Interviewer: What is the target?

Designer: A bacterial RNA-binding protein, possibly just one domain of it.

Interviewer: And the site?

Designer: A mostly helical surface mixing charged and hydrophobic side chains. Every effect here comes from comparing predicted interfaces, so structures and outcomes alike are computed, not measured.

Interviewer: The target sequence is: MSKRENDSISIEDLMQLFIKENNLTKGMQKIKIEETWSKMMGPGVATHTSAVKLQNKTLLIHLTSSVLREELSYGKEKIIKMMNEEIGEEIITKLMLV

The starting antibody Fv is: VH: QVQLVESGPGLVQPSQSLSITCTVSGFTRTNYQAHWVRQSPGKGLEWLGVIYAWGGKDYNAAFISRLSITKDNSKSQVFFKMNSLQPNDTAVYYCDRYLVTNDKFDYWGQGTLVTVSA VL: DVLMTQSPLSLPVSLGDQASISCRSSQTLVDSNGITKLEWYLQKPGQSPKLLIYKVSNRGYGVPDRFSGSGSGTDFTLKISRVEAEDLGVYYCFQTFTVEMTFGGGTKLEIK

Computed backbone of the complex, before any changes:
């Protein structure tokens, strides 16, 4: 109900608006990170990626291939740099391949 | 302005190797992927392979035994090498470049005709 | 390999007609993020190919809104609401879902 936003706003309504805005922003980041990973790494890596998560500036990538995990482990710093460049801000400082 | 220019030999003898260089200008970001595509005279497009920004490569299975794609980011160049050419490899060869985060734009070179003598 | 089958192979039209081009993939092109990896390209006579549509229905840069893409799963359609002379050429669908990426065979849009 949008018509009540300009009258008087309860503390509960303010909290709900704040929660909705924060959840939407975090959801946009998650989608962008997942999409960027898939596009940057290509379908071969994407097919073996079971999860993409960002926690406390640590990007967690779950890979279903141990050979691919080892191959990518040699380029972690480059991958971090490239992901941050495509996202447009430095939100990743550590990459974990699990 | 982003410009891609393919540079190749034009004419190749049977059983020889083909080398094509794709040079990119007007582009400052290093996060790109480059595709190679060819088109035989009067025929459709055939995807040959890709090199990703992270350095990984994928090839068309029919070409994987004789095709190599590499790059030199310091020179903004992508290299295409194909061995053991035959007359049916006569085609216009294109490099095509994608930006990782901007799906709206693609950049194609003008293509270079490679003729393999009969 | 993913086969990309286009129909028709040749589509003669009059200027101002609506045109419809079909592309069918031999398997789903939907990735784990729910994104369908299907693109359309136009190659005008004497030119390099150019992107028209990405992710099934999104127009590339500078592409007029008379071009529209639709479809899901394995069946995709490109429509041109009013064909203009600059729309003539060969249209290709292209999938980027698999490691070995593949073009359709092409559909030539030409004047009757």

Numbering runs sequentially along each chain. HC and LC mark the binder's heavy and light chains, and unmarked residues are the target's. How is predicted binding affected by LC Asp31Ser with LC Val99Ile?

Designer: Negatively. In CDR-L3, the isoleucine rests more fully on Pro43 and Gly44, while in CDR-L1 the serine gives up a faint contact with Ser38. That doesn't clearly explain the decline. The starting design remains the running best.

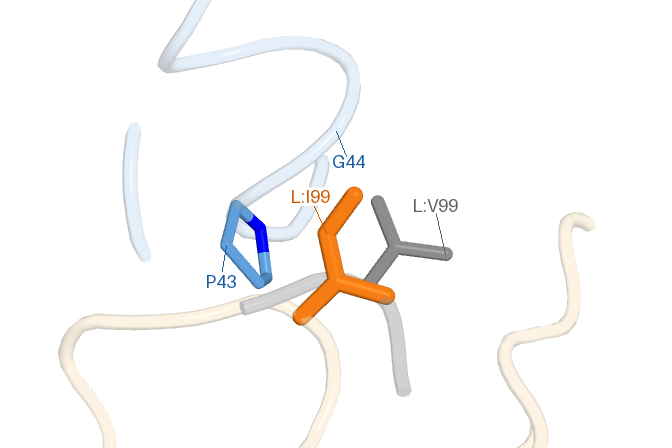
LC Val99Ile beside Pro43 and Gly44, with the old side chain gray, the new one orange and target residues blue. The close-ups each come from a single predicted structure, whose polar contacts are dashed; a bond that most other predictions lack is treated as absent in the text.

Interviewer: Do HC Arg29Ile and LC Asn33Asp give better predicted affinity than the running best?

Designer: No, far poorer, and the candidate has no reliable pose. HC Arg29 in CDR-H1 forms a salt bridge with Glu86 and hydrogen-bonds to the Glu85 backbone; isoleucine can do neither. The aspartate would also sit near Glu34 and Glu35, so either change could hurt.

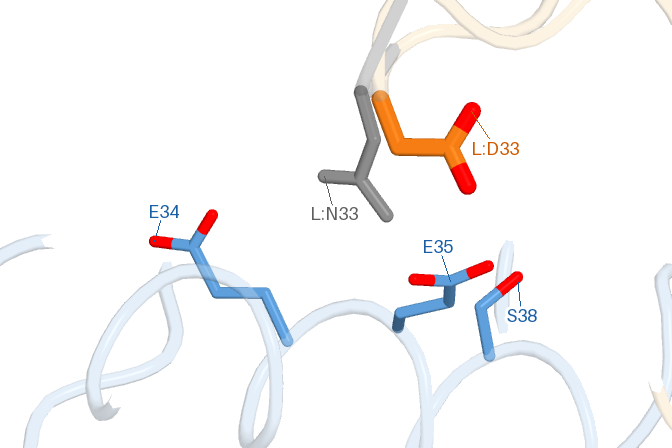
LC Asn33Asp near Glu34, Glu35 and Ser38, with the variant laid onto the earlier pose.

Interviewer: Might a candidate with HC Val100Leu, LC Asp31Gln, LC Asn33Tyr and LC Thr98Arg be expected to bind more poorly?

Designer: No; predicted binding is similar. In CDR-H3, leucine keeps valine's backbone hydrogen bond to Lys39 and its packing on Lys39, Met40 and Glu86. The tyrosine settles against Glu34 and Ser38, while the glutamine and arginine only graze the target. Small gains and losses may cancel, and nothing is kept.

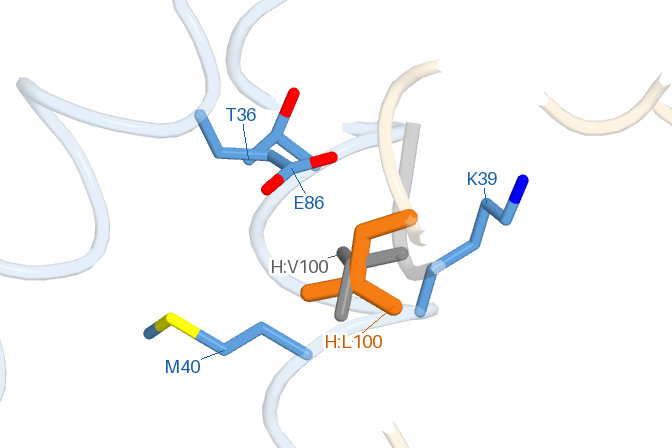
HC Val100Leu with Thr36, Lys39, Met40 and Glu86.

Interviewer: Imagine changing the running best only by HC Ala53Pro and LC Asn33Leu. How would affinity compare?

Designer: It is predicted to be higher. In CDR-H2, proline packs against Met40 and Met82, where alanine hardly reaches the target. The leucine lies against Glu34, and HC Gln33 gains a hydrogen bond to the Lys39 backbone. Snugger packing may explain it, though neither substitution is isolated. Both carry forward.

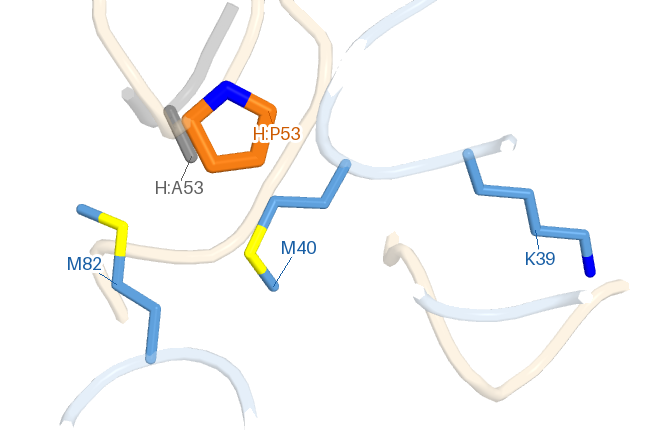
HC Ala53Pro with Lys39, Met40 and Met82.

Interviewer: After LC Lys55Glu, how well does it bind?

Designer: Probably less well, by the prediction. This CDR-L2 position trades a salt bridge with Glu35 for one with Lys39. HC Asp103 already pairs with Lys39, so the new partner may add little. The lysine stays.

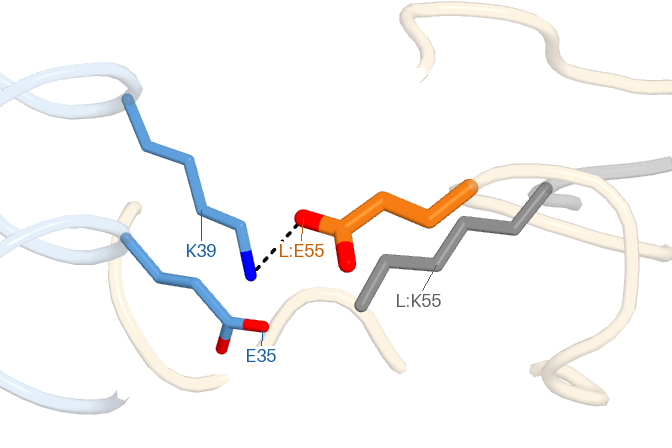
LC Lys55Glu with Glu35 and Lys39.

Interviewer: How do HC Val100Ile, LC Ser32Lys, LC Val99Thr and LC Met101His affect predicted binding?

Designer: Positively. The CDR-L1 lysine hydrogen-bonds to the backbone of Ala46 and Thr49, where serine has no stable contact. The isoleucine keeps the backbone bond to Lys39, the threonine stays against Pro43, and the histidine draws back from it. The lysine's reach is a plausible cause, but credit belongs to the group, which enters the running best.

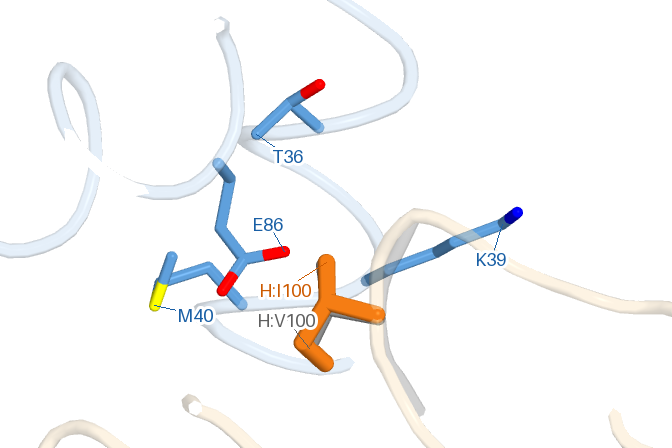
HC Val100Ile with Thr36, Lys39, Met40 and Glu86.

Interviewer: Does HC Asp103Pro improve affinity?

Designer: No, predicted affinity is far poorer. The CDR-H3 aspartate pairs with Lys39 despite lying near the like-charged Glu35. Proline loses that salt bridge and meets Phe18 instead, outside the site. Its ring may also distort the loop.

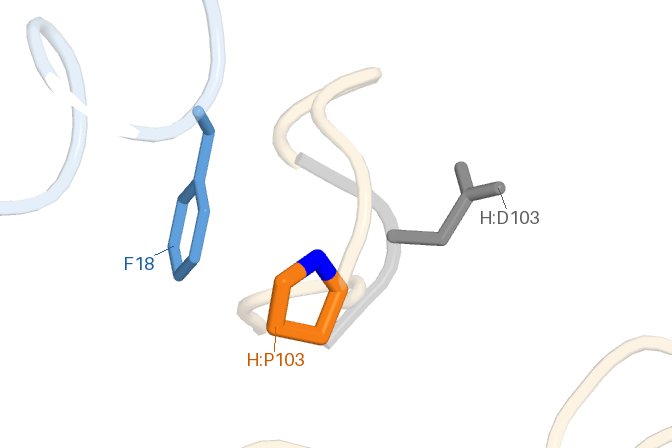
HC Asp103Pro near Phe18, with the old binder laid onto the new pose.

Interviewer: Might HC Tyr52Met with HC Asp103Glu weaken binding?

Designer: Yes, poorer binding is expected. The CDR-H2 tyrosine covers Met41, Gly42 and Pro43, and methionine no longer reaches Pro43. Glutamate preserves the Lys39 salt bridge, so the missing ring may be the cost, though the longer acid could also fit less well.

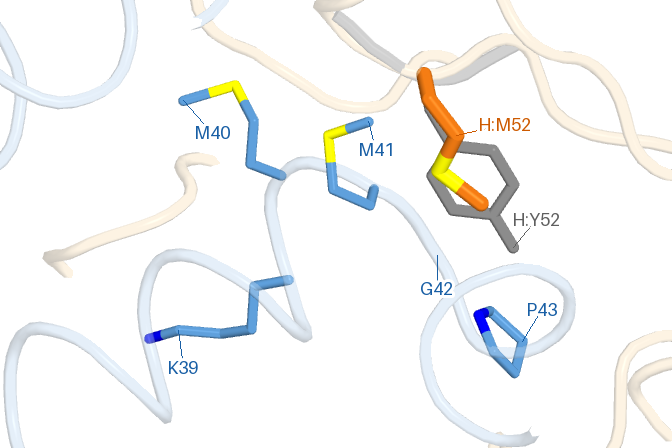
HC Tyr52Met beside the stretch from Lys39 to Pro43.

Interviewer: Imagine HC Thr101Ile together with LC Thr96His, LC Phe97Trp and LC Thr98Asp. How would that compare?

Designer: Predicted affinity is much lower. Isoleucine keeps a backbone bond to Glu86 but lacks threonine's hydrogen-bonding hydroxyl. The CDR-L3 positions lose their light touch on Pro43, and the binder shifts, taking HC Trp54 off Val45. No single cause can be picked out.

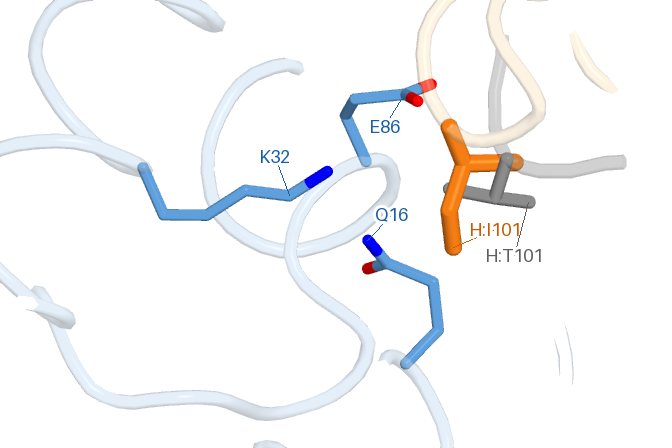
HC Thr101Ile with Gln16, Lys32 and Glu86, the old binder laid onto the new pose.

Interviewer: After HC Thr101Arg, how well does it bind?

Designer: Probably better, the model says. Threonine hydrogen-bonds to Glu86; arginine forms a salt bridge with it, bonds to it through the backbone and reaches the Glu85 backbone too. A long, positive side chain seems to suit this acidic patch. This becomes the running best.

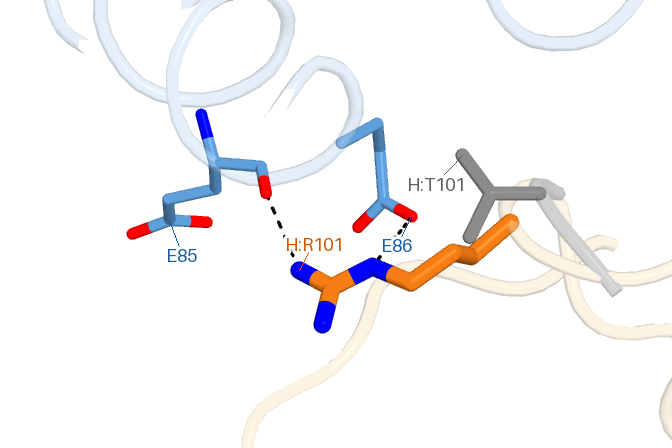
HC Thr101Arg with Glu85 and Glu86.

Interviewer: How is predicted binding affected by HC Gln33Thr and HC Asp103Asn?

Designer: Very negatively. The shorter threonine loses glutamine's bond to the Lys39 backbone, and neutral asparagine gives up the salt bridge. HC Tyr98 comes off Lys39 as well, so a loosened hold on that lysine is the likely explanation.

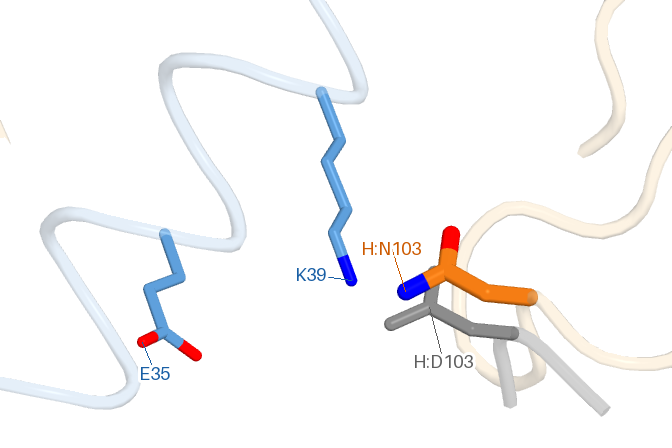
HC Asp103Asn with Glu35 and Lys39.

Interviewer: Does LC Lys55Leu give better affinity than the running best?

Designer: No, far poorer in the prediction. Leucine touches Glu35 but cannot pair with its charge, and the CDR-H3 hydrogen bonds to Lys39 and Glu85 also go. Taken with the glutamate result, this suggests the position needs its positive charge.

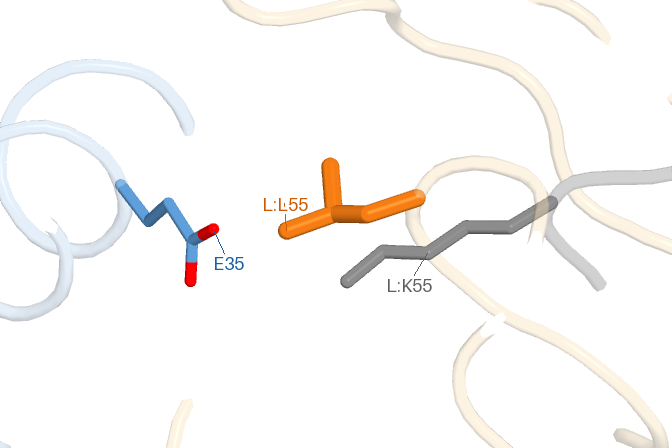
LC Lys55Leu beside Glu35.

Interviewer: Might HC Trp54Leu, LC Leu33Phe, LC Thr96Val and LC Thr98Asn together bind more poorly?

Designer: Yes, much poorer binding is expected. The CDR-H2 tryptophan bonds to the Met41 backbone and nestles against Met41, Val45, Glu71 and Leu72. Leucine loses that bond and sits against Met41, Lys78 and Met82. The phenylalanine trades Glu35 for Thr49 and Val52, and the CDR-L3 changes make little contact. Losing the indole is a likely cause, though not an isolated one.

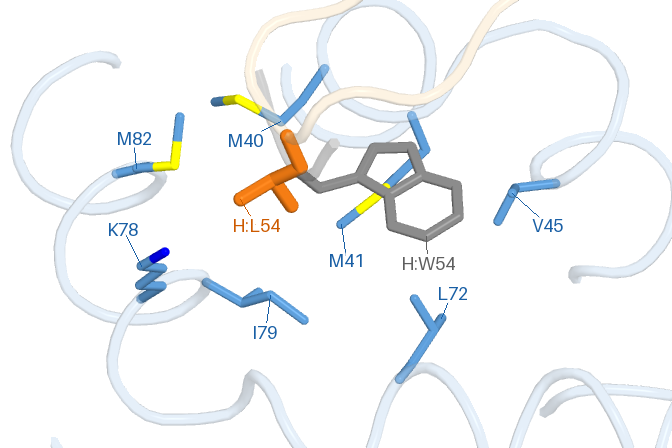
HC Trp54Leu among Met41, Val45, Leu72, Lys78 and Met82.

Interviewer: Imagine a version with HC Tyr52Trp, HC Arg101Ile, HC Asp103Ile and LC Ile35Val. Where would its affinity stand?

Designer: Far lower, as modelled. The tryptophan and valine keep their predecessors' contacts, but the new isoleucines remove the salt bridges to Glu86 and Lys39, and the binder shifts. Packing apparently cannot replace those charges.

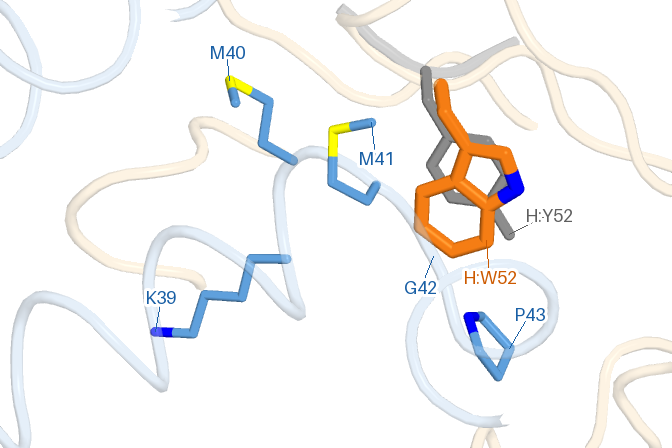
HC Tyr52Trp beside the stretch from Lys39 to Pro43.

Interviewer: After HC Asn102Ser, how well does it bind?

Designer: Probably about as well, by the prediction. This CDR-H3 asparagine has no lasting contact. Serine bonds to Glu21 in a shifted pose, without evident benefit, and isn't kept.

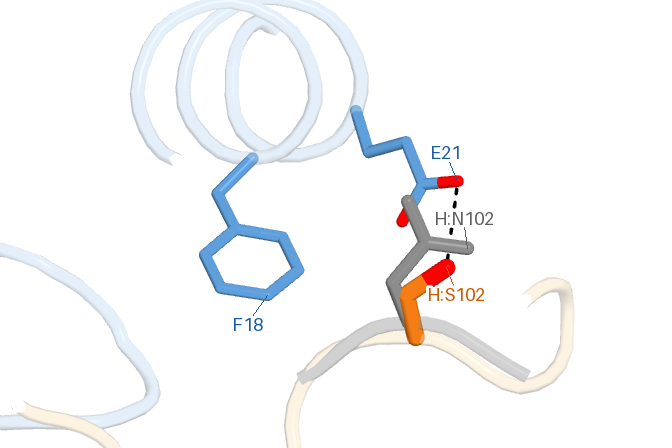
HC Asn102Ser near Phe18 and Glu21, with the old binder laid onto the new pose.

Interviewer: How does LC Thr96Ser affect predicted binding?

Designer: It doesn't, really. Both side chains only brush Pro43, so the methyl group seems to matter little. The running best stands.

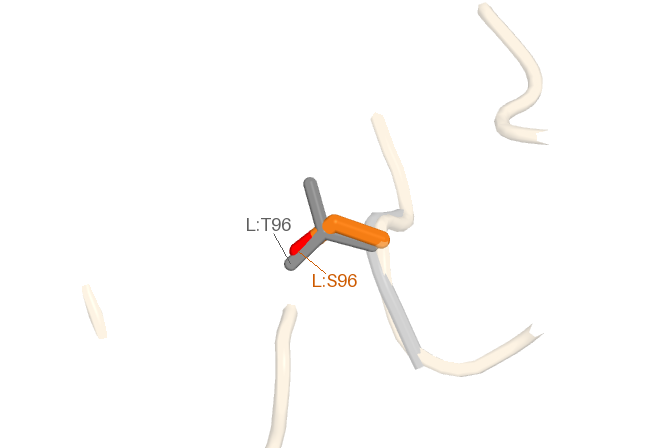
LC Thr96Ser, with no target residue close enough to be drawn.

Interviewer: Do LC Asp31Asn and LC Phe97Val improve affinity?

Designer: No, predicted affinity is about equal. Asparagine gains a faint contact with Ser38, and valine skims Pro43 as phenylalanine does. Both appear peripheral, and neither is kept.

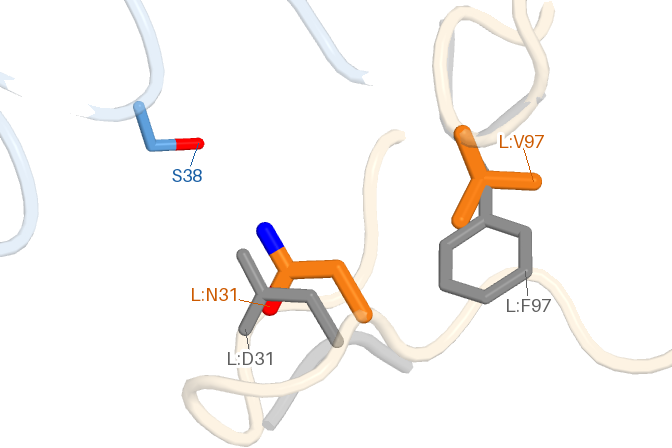
LC Phe97Val and LC Asp31Asn, with Ser38.

Interviewer: Might HC Thr30Asn, HC Trp54His, HC Asp103Trp and LC Lys32Val weaken binding?

Designer: Yes, far poorer binding is expected. Asparagine loses threonine's bond to Glu86. Histidine bonds to the Met40 backbone but leaves Val45, Glu71 and Leu72. Tryptophan lies on Lys39 without a salt bridge, and valine drops the bonds to Ala46 and Thr49. The binder shifts, and the blame can't be divided.

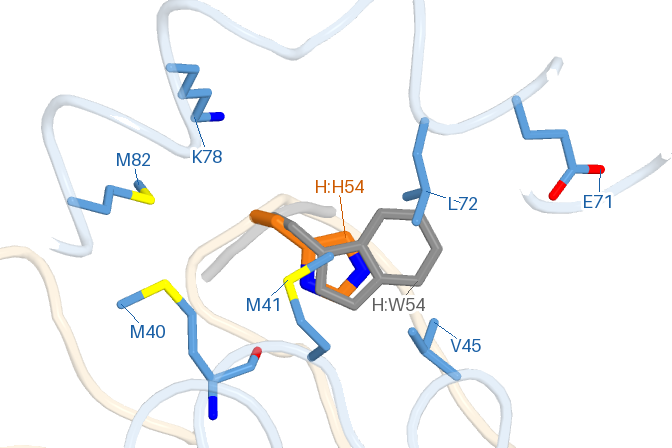
HC Trp54His among Met40, Met41, Val45, Glu71 and Leu72.

Interviewer: Which design comes out best overall?

Designer: The one carrying HC Ala53Pro, HC Val100Ile, HC Thr101Arg, LC Ser32Lys, LC Asn33Leu, LC Val99Thr and LC Met101His. It is predicted to bind far better than the start, with a confidently modelled interface.

Its sequence is: VH: QVQLVESGPGLVQPSQSLSITCTVSGFTRTNYQAHWVRQSPGKGLEWLGVIYPWGGKDYNAAFISRLSITKDNSKSQVFFKMNSLQPNDTAVYYCDRYLIRNDKFDYWGQGTLVTVSA VL: DVLMTQSPLSLPVSLGDQASISCRSSQTLVDKLGITKLEWYLQKPGQSPKLLIYKVSNRGYGVPDRFSGSGSGTDFTLKISRVEAEDLGVYYCFQTFTTEHTFGGGTKLEIK

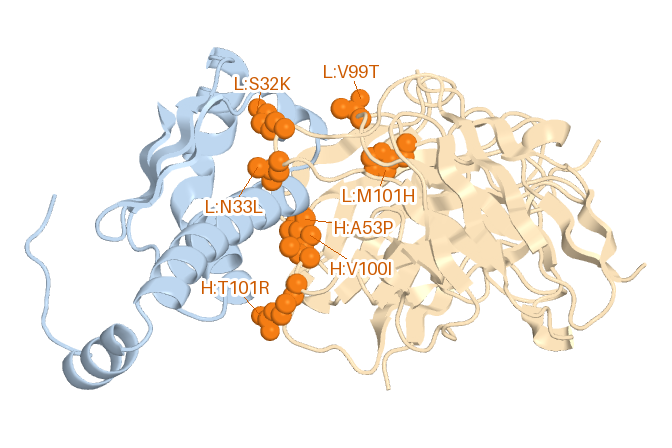
The final complex, with the target pale blue, the binder pale orange and side chains that differ from the start as orange spheres.

Interviewer: What does this target want from a binder?

Designer: The predictions favor matched charges, most clearly arginine at HC 101 for Glu86, aspartate at HC 103 for Lys39 and lysine at LC 55 for Glu35.

On evidence from combined substitutions, they also favor HC Trp54 against Met41, Val45 and Leu72, HC Tyr52 over Gly42 and Pro43, and nonpolar packing from HC Pro53, HC Ile100 and LC Leu33. Long polar side chains at HC 33 and LC 32 can reach the target's backbone, while LC 31, LC 96, LC 97 and HC 102 tolerate some change.

The predictions argue against shrinking HC Trp54, stripping hydrogen-bonding groups from around Glu85 and Glu86 and, above all, neutralizing or reversing the paired charges.